A minibinder against an FCD domain-containing protein

The starting design was a minibinder of three helices, two of which lay against the target, an FCD domain-containing protein from Corynebacterium. No binding was measured: every structure and outcome here came from computational prediction.

Target sequence: MLEIYSVRTLLESQAVKLGIGQCDGVCVKELEEKLQQIQQALDAQDPAGFLDAEEAMLTCVFERAGNQTLMSFIRTLGARSHYYKMVGVKDVFEIGNVALLYDEAAQFVAGATTQDENMALDALNAHPRNEARISDNREIGGVSHGRLVL

Starting binder sequence: LSKEEKEEAALEIFIILLENFDTLFPFDDDEDEDEMAEKFVKVLRKYLKKHGFSEEEIERFIDVLVELFKAMYELLRRRRR

Predicted starting complex, target first:
């Protein structure tokens, strides 16, 4: 069974595969700035600020793929998944395990900086698993989801 | 539909086809990735046309989505029982 997180992960993984080799010194500097913004949001316990900075950080690499249709799909799914991502991040903040969020972002930046595709992809894929795991714990009692009818 | 609404619809169609992959693409042989991708693209194009997408839009979306299908082809094979 595929969930929207699985499709989002596939789109973002493809964007990393295409873009990471094009990540120059400007891209690295931008990534480092976004990582600092992530730390600031975590320190301030600001889930919305964290999500904005994380998206901006990932976008630095995704744009290097040079494919506007791919970027449009990523933005579209990001907007649809925003609520669930916000719930998951808030749960991480309440548990007090925000170091996990920073470490994953730092690993992504390190992967992009050294052009280590697997390191970046491992970090990218860890975020959806953590968010989905936390959301599953909160969805006790069943929730129906709307689907486009073919 | 707006550009964003069309993109959402294309992705939903893609997801639905993948969720029903075993039913829609009965698979009993050792078809390779390219052959299965061609079958998937044919069905995807059909549903995109049915939902009012232009040929130009369809080609743009398929260019991206076929690569996603190929990327997850091994996962889809492993889920077949």
């Amino acid at each position: 069974m595929l969930e929207i997180y699985s499709v989002r992960t596939l789109l973002e993984s493809q964007a990393v595969k295409l873009g990471i080799g094009q990540c120059d010194g400007v891209c690295v500097k931008e990534l480092e700035e976004k990582l600092q913004q992530i730390q600031q949001a975590l320190d301030a316990q600001d889930p919305a600020g964290f999500l904005d900075a994380e998206e901006a950080m990932l976008t630095c690499v995704f744009e290097r793929a040079g494919n506007q249709t791919l970027m449009s799909f990523i933005r579209t799914l990001g907007a649809r998944s925003h609520y669930y991502k916000m719930v998951g991040v808030k749960d991480v903040f309440e548990i007090g395990n925000v170091a996990l969020l920073y470490d994953e972002a730092a690993q992504f930046v390190a992967g992009a900086t050294t052009q280590d595709e697997n390191m970046a992809l491992d970090a990218l894929n860890a975020h959806p698993r953590n968010e989905a795991r936390i959301s599953d714990n909160r969805e006790i009692g069943g929730v129906s989801h709307g689907r486009l009818v073919l | 539909l707006s550009k964003e609404e069309k993109e959402e619809a294309a992705l939903e169609i893609f997801i639905i086809l993948l969720e029903n992959f075993d039913t829609l693409f009965p698979f009993d042989d050792d078809e390779d990735e390219d052959e299965m991708a061609e079958k998937f693209v044919k069905v995807l194009r059909k549903y995109l046309k049915k939902h009012g997408f232009s040929e130009e839009e369809i080609e743009r979306f398929i260019d991206v989505l076929v690569e996603l299908f190929k990327a997850m082809y091994e996962l889809l094979r492993r889920r077949r029982r």

Binder Leu11, Phe61, Val64 and Leu65 gathered around target Phe73, while binder Glu7 and Glu12 made polar links along the same target helix. Binder Phe14 and Ile15 covered target Val7, and binder Ile13, Ile16 and Tyr47 met the target's C-terminal tail. Each candidate carried one or more swaps in the binder and was compared with the reference, the best design up to that point.

The first candidate, E19W, replaced a helix 1 glutamate that only grazed target Leu2. It was predicted to be deleterious. The binder could no longer be placed with confidence, so the new contacts were unknown, but a bulky indole may be hard to accommodate at this edge of the interface.

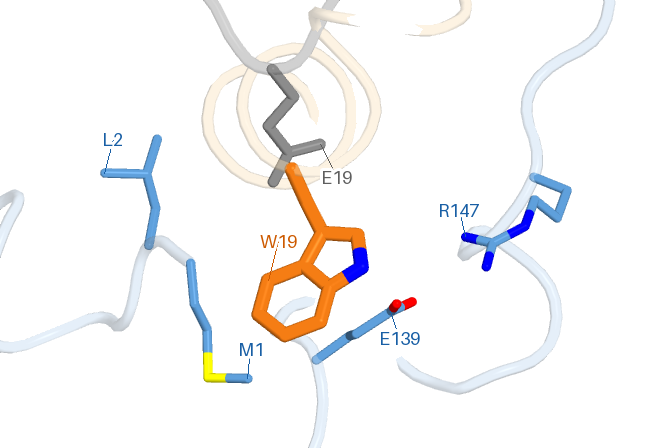
E19W near target Met1, Leu2, Glu139 and Arg147, with the old side chain gray, the new one orange and target residues blue. Dashes in these pictures mark polar contacts in a single prediction; a bond that most other predictions lack is treated as absent in the text.

E19P/M72Q changed the same glutamate along with Met72 of helix 3, which rested on target Leu2 and Leu10. The prediction was again deleterious, with no reliable pose. Either swap could have been responsible, since proline disrupts helical hydrogen bonding and glutamine puts a polar amide against leucines.

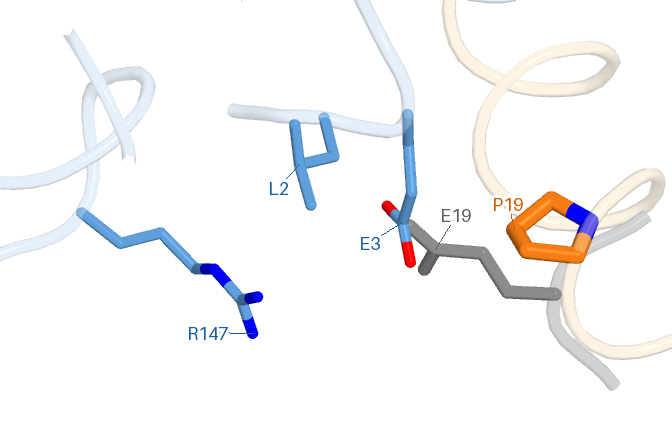
E19P near target Leu2, Glu3 and Arg147.

L65M altered a helix 3 leucine that leaned on target Phe73. Though conservative, the swap was predicted to be deleterious, and the binder's position became uncertain. Flexible methionine may support the aromatic ring less well than branched leucine.

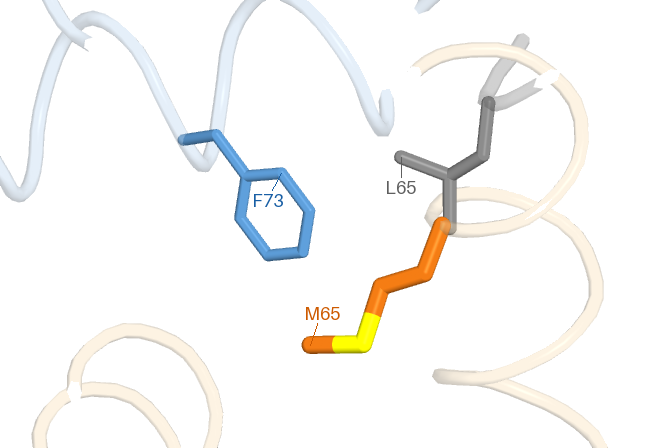
L65M beside target Phe73.

In I16N/R60N, the helix 1 isoleucine had lain against target Leu148 and Leu150, and the helix 3 arginine had hydrogen-bonded to target Thr69. The pair was predicted to be deleterious and gave no trustworthy complex. Losing a hydrophobic contact with the tail was a plausible cause, as was asparagine's low helix propensity, but the swaps were not separated.

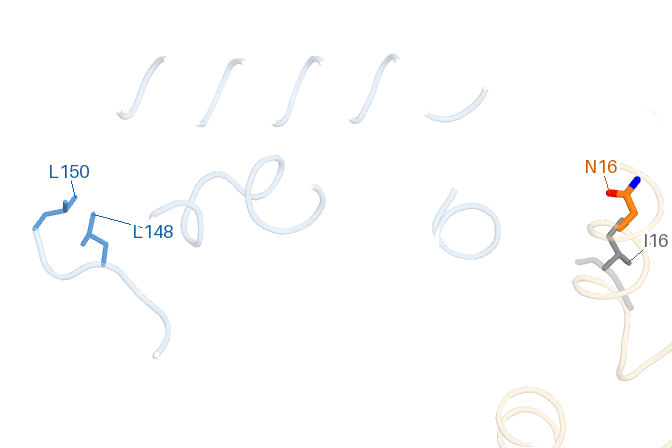
I16N with target Leu148 and Leu150.

E8Q removed the charge from a helix 1 glutamate lying against target Thr76 and Arg80. A deleterious effect was predicted, and the docking was unresolved. Glutamine keeps nearly the same shape, which suggested that negative charge mattered beside the arginine.

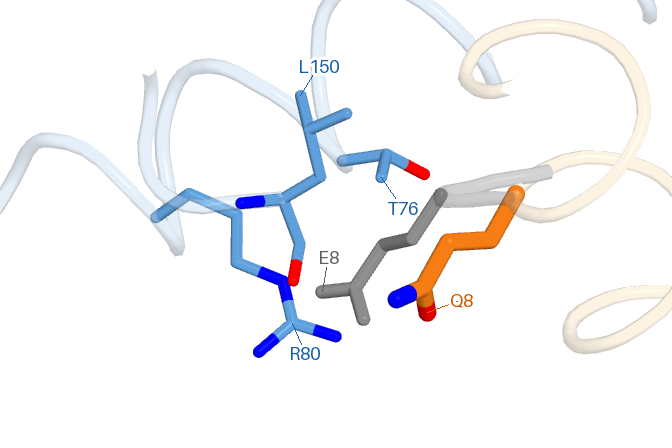
E8Q with target Thr76, Arg80 and Leu150.

E7D/E19K paired two helix 1 swaps. Glu7 had hydrogen-bonded to target Ser72 and Thr76 and touched Phe73, while Glu19 had brushed target Leu2. This candidate was predicted to be beneficial and became the reference, carrying both swaps forward. Asp7 kept the Ser72 bond and Phe73 contact, and Lys19 just reached target Met1. Binder Glu8 gained a salt bridge to target Arg80, and binder Met72 left target Leu2. The shorter acid may have let the helix settle better, though neither swap could be credited alone.

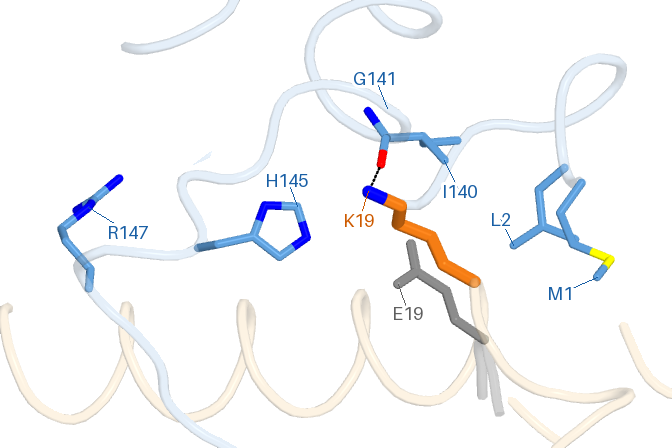
E19K among target Met1, Leu2, Ile140, His145 and Arg147.

R60Y/R79L replaced two helix 3 arginines, one hydrogen-bonded to target Thr69 and the other resting on target Met1. The predicted effect was strongly deleterious. No dependable pose remained to explain it, although trading two charged surface residues for more hydrophobic ones might have disfavored this arrangement.

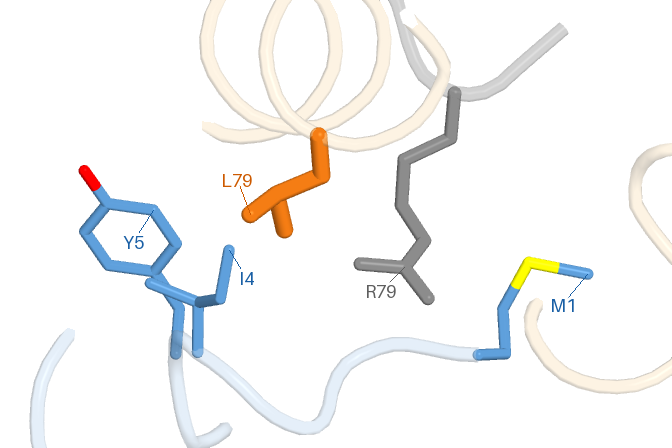
R79L near target Met1, Ile4 and Tyr5, with the variant laid onto the earlier design's pose.

Next came E12V/Y47R. Glu12 formed a salt bridge with target Arg80 and touched Leu148, whereas Tyr47 of helix 2 had no consistent target contact in this reference. Together the swaps were predicted to be strongly deleterious, leaving the binding mode undefined. Valine cannot pair with arginine and is a mediocre helix former, but replacing the tyrosine could also have disturbed the binder's own packing.

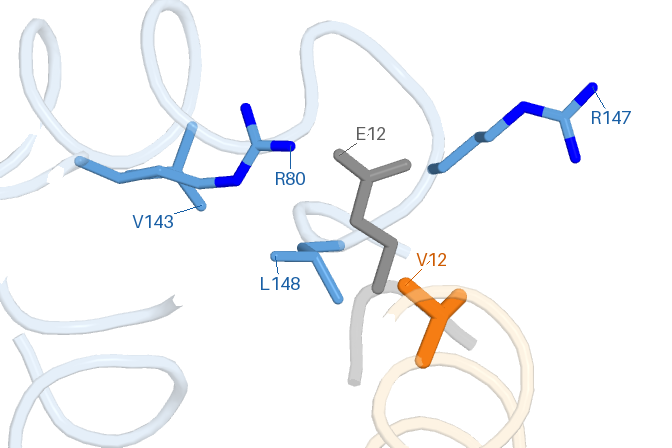
E12V with target Arg80, Val143, Arg147 and Leu148.

D7M exchanged the aspartate that bonded to target Ser72 and touched Phe73. The prediction was strongly deleterious, with no convincing placement of the binder. Both acids tried here could accept a hydrogen bond from the serine, so the largely nonpolar methionine probably removed a polar anchor.

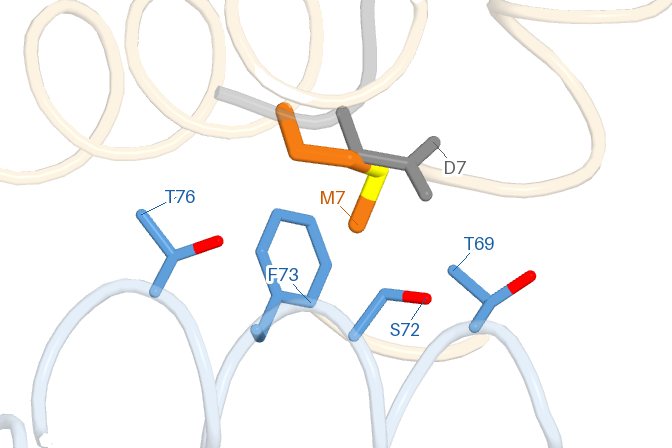
D7M facing target Thr69, Ser72, Phe73 and Thr76.

E12D/R60Q shortened both the acid paired with target Arg80 and the residue bonded to target Thr69. The combination was predicted to be neutral and was not kept. Asp12 preserved the salt bridge, Gln60 only skimmed Thr69, and binder Ile16 picked up target Val143. The arginine's hydrogen bond therefore seemed dispensable, unless the other swap had offset its loss.

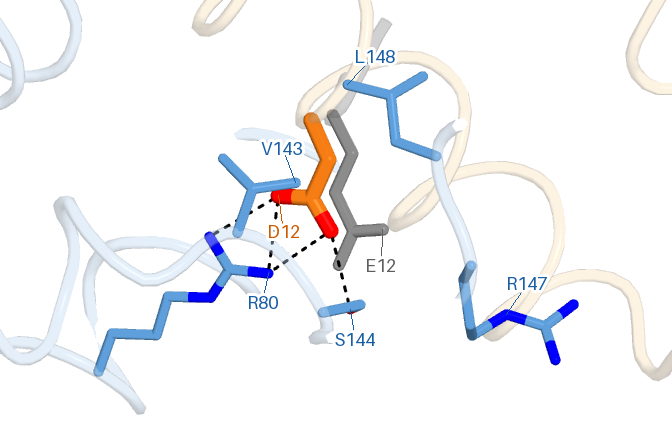
E12D with target Arg80, Val143, Arg147 and Leu148.

K3I changed a lysine near the start of helix 1 that scarcely reached target Gln68. It was predicted to be deleterious, and confidence in the pose was lost. So faint a contact did not explain this, though an exposed helix end generally suits lysine better than isoleucine.

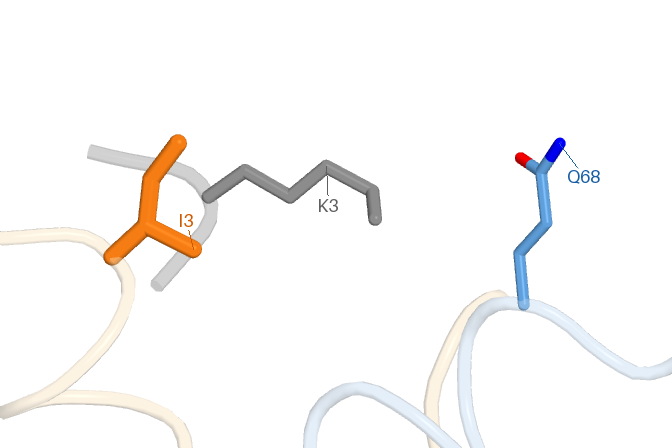
K3I near target Gln68.

F53L shrank a loop residue that had no persistent contact with the target. The swap was predicted to be beneficial and joined the reference. Leu53 also stayed clear of the target, but the pose shifted. Binder Asp7 gained a hydrogen bond to target Thr76, binder Leu11 left that threonine, and binder Glu12 lost its salt bridge to target Arg80. The effect was presumably indirect, perhaps through the packing of the binder's own helices.

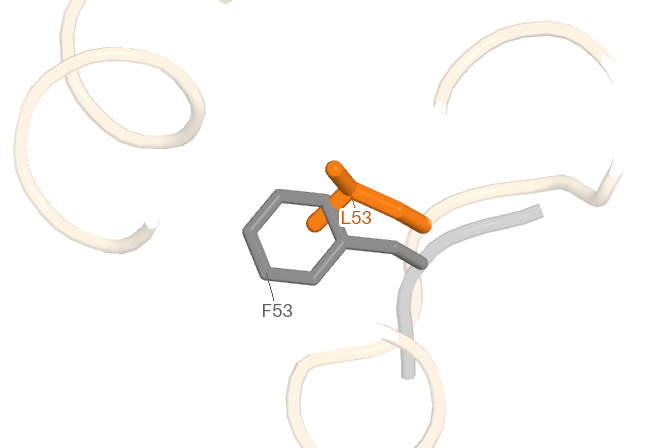
F53L, with the old binder laid onto the new pose and no target residue close enough to draw.

L44F/A71E enlarged one residue in helix 2 and another in helix 3, neither in regular contact with the target. A strongly deleterious outcome was predicted. Phe44 remained off the interface, and Glu71 brushed target Leu10 and Lys17. As the pose moved, binder Asp7 lost its bond to target Thr76, while binder Glu12 recovered its bridge to target Arg80. Crowding within the binder or a charge beside the leucine might have outweighed that recovery.

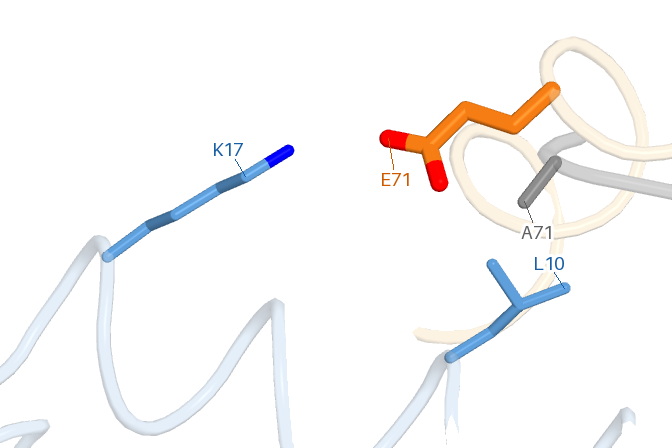
A71E beside target Leu10 and Lys17.

A10V/L11Q altered helix 1 neighbors that both touched target Phe73, with the leucine also reaching target Leu77. This pair was predicted to be strongly deleterious and yielded no credible docking. Valine may have crowded the ring, or glutamine may have brought an unsatisfied amide into the hydrophobic center.

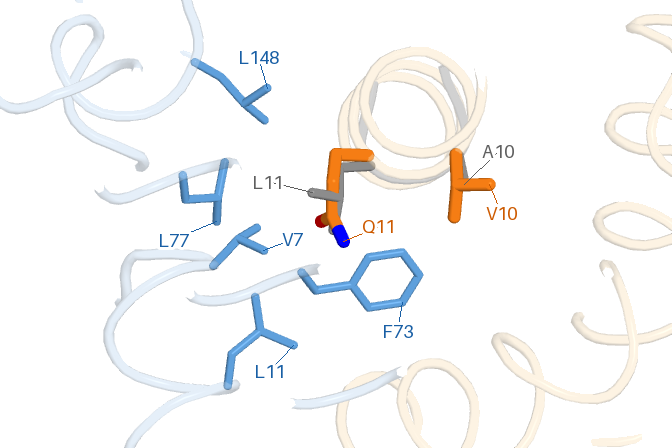
L11Q and A10V near target Val7, Leu11, Phe73 and Leu77, with the variant laid onto the earlier design's pose.

K19Y replaced a lysine that by then had no lasting target contact. Its predicted effect was strongly deleterious. Tyr19 lightly touched target Ser144 and Gly146, and the binder shifted, drawing its Asp7 away from target Phe73 and Thr76 while restoring the bridge between its Glu12 and target Arg80. Taken with the tryptophan result, this suggested that large rings fit poorly here.

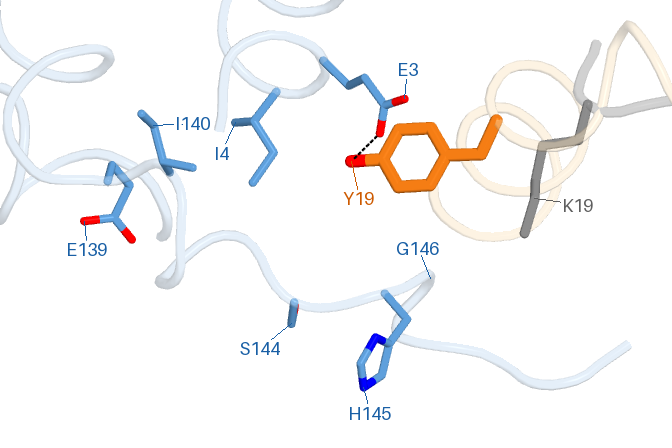
K19Y near target Glu3, Ile140, Ser144, His145 and Gly146.

In E12D/M72F, the glutamate had been only just in reach of target Leu148, and the methionine had rested on target Leu10. The prediction was beneficial, and both swaps entered the reference. In a shifted pose, Asp12 bridged to target Arg80 and touched Val143, while Phe72 covered target Leu2 and Leu10. Binder Leu11 and Ile16 gained target Thr76 and Leu148, respectively, although binder Asp7 lost target Phe73 and Thr76. A broad ring plausibly suited the two leucines, but its share of the gain was not isolated.

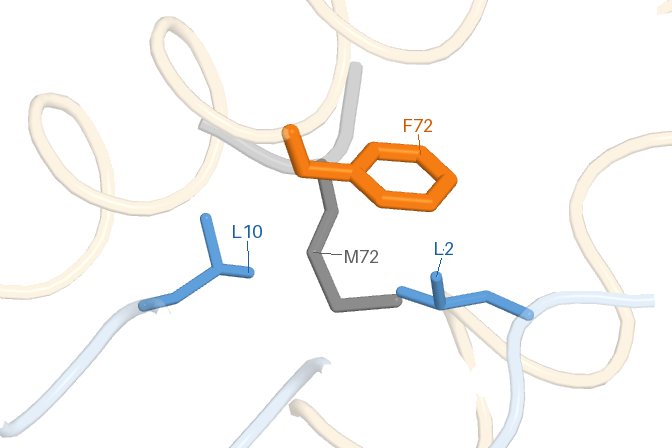
M72F against target Leu2 and Leu10.

D29A removed an acid from a binder loop that had no stable contact with the target. The swap was predicted to be neutral and was left behind. Ala29 made no steady contact either, consistent with a tolerant position outside the interface.

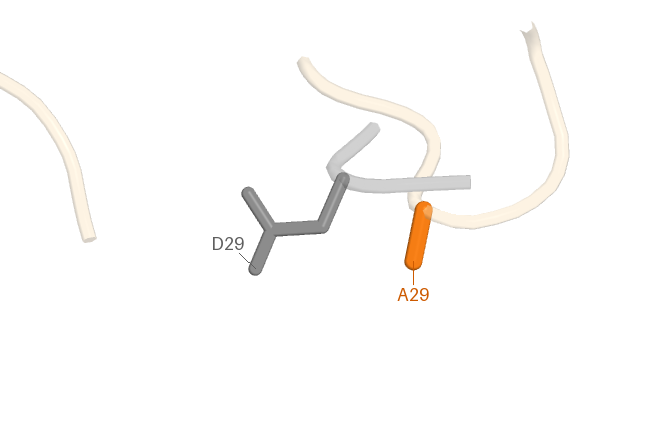
D29A, with the old binder laid onto the new pose and no target residue near enough to show.

L68A trimmed a helix 3 leucine that pressed against target Leu10, Leu11 and Gln14. It was predicted to be beneficial, and this candidate became the reference. Ala68 made only glancing contact with the two leucines, but the pose adjusted and binder Asp7 regained target Phe73. The larger side chain may have propped the helices apart, so that removing it improved the fit elsewhere.

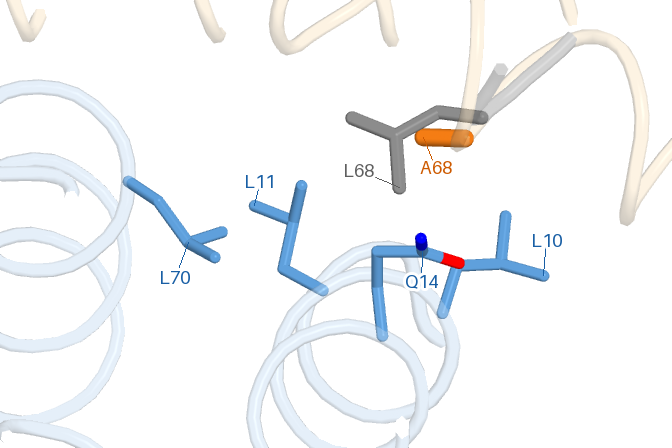
L68A facing target Leu10, Leu11, Gln14 and Leu70.

D34N/R60E changed a helix 2 aspartate away from the interface and the arginine that now hardly touched target Thr69. The predicted result was neutral, so the reference stood. Asn34 stayed off the target and Glu60 remained marginal, while binder Glu8 lost its contact with target Thr76 and its bridge to Arg80. Position 60 apparently did not need a positive charge, and this bridge was not essential in this setting.

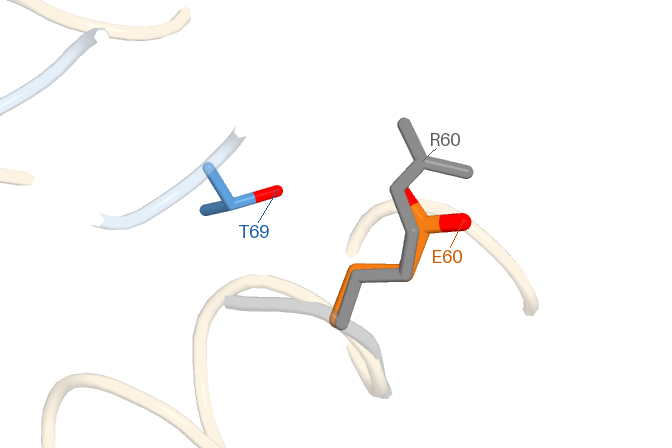
R60E beside target Thr69.

The best design overall was the L68A candidate, which differed from the start by E7D/E12D/E19K/F53L/L68A/M72F. It was predicted to be far better than the starting design, with a confidently modelled interface.

Final binder sequence: LSKEEKDEAALDIFIILLKNFDTLFPFDDDEDEDEMAEKFVKVLRKYLKKHGLSEEEIERFIDVLVEAFKAFYELLRRRRR

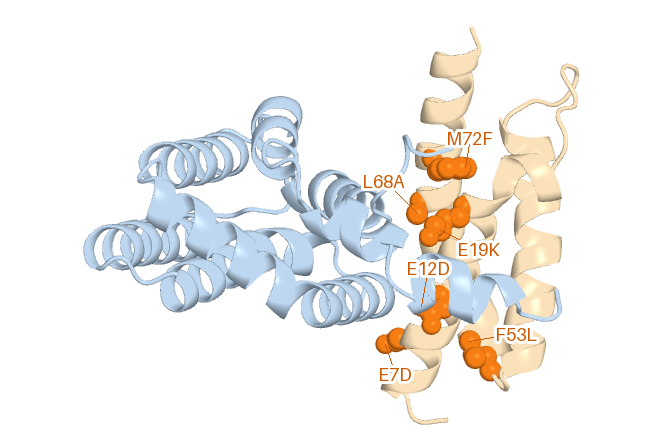
The final complex, with the target pale blue, the binder pale orange and the side chains that differ from the start as orange spheres.

For this target, the predictions favored a hydrophobic cluster around its Phe73, supplied by binder Ala10, Leu11, Phe61, Val64 and Leu65. Binder Phe14 and Ile15 extended the nonpolar surface over target Val7, and binder Ile16 and Tyr47 met target His145 and Leu150. The center appeared sensitive, since even methionine at binder position 65 was disfavored. Facing target Leu10, the preferred combination was a small residue at binder position 68 and a large hydrophobic one at 72, although the latter was never tested alone and was not among the final design's firm contacts.

Around that center, the predictions favored acids: aspartate at binder position 7 to hydrogen-bond with target Ser72, and glutamate at 8 and aspartate at 12 beside target Arg80. Individual salt bridges came and went without tracking the outcome, so overall fit seemed to matter more, and leucine at binder position 53 helped without any steady target contact. Binder position 60 tolerated glutamine or glutamate in paired swaps. The changes to avoid, on these predictions, were removing the acid at binder position 7 or 8, placing an aromatic ring at 19 or isoleucine at 3, and probably introducing polar side chains into the hydrophobic contacts.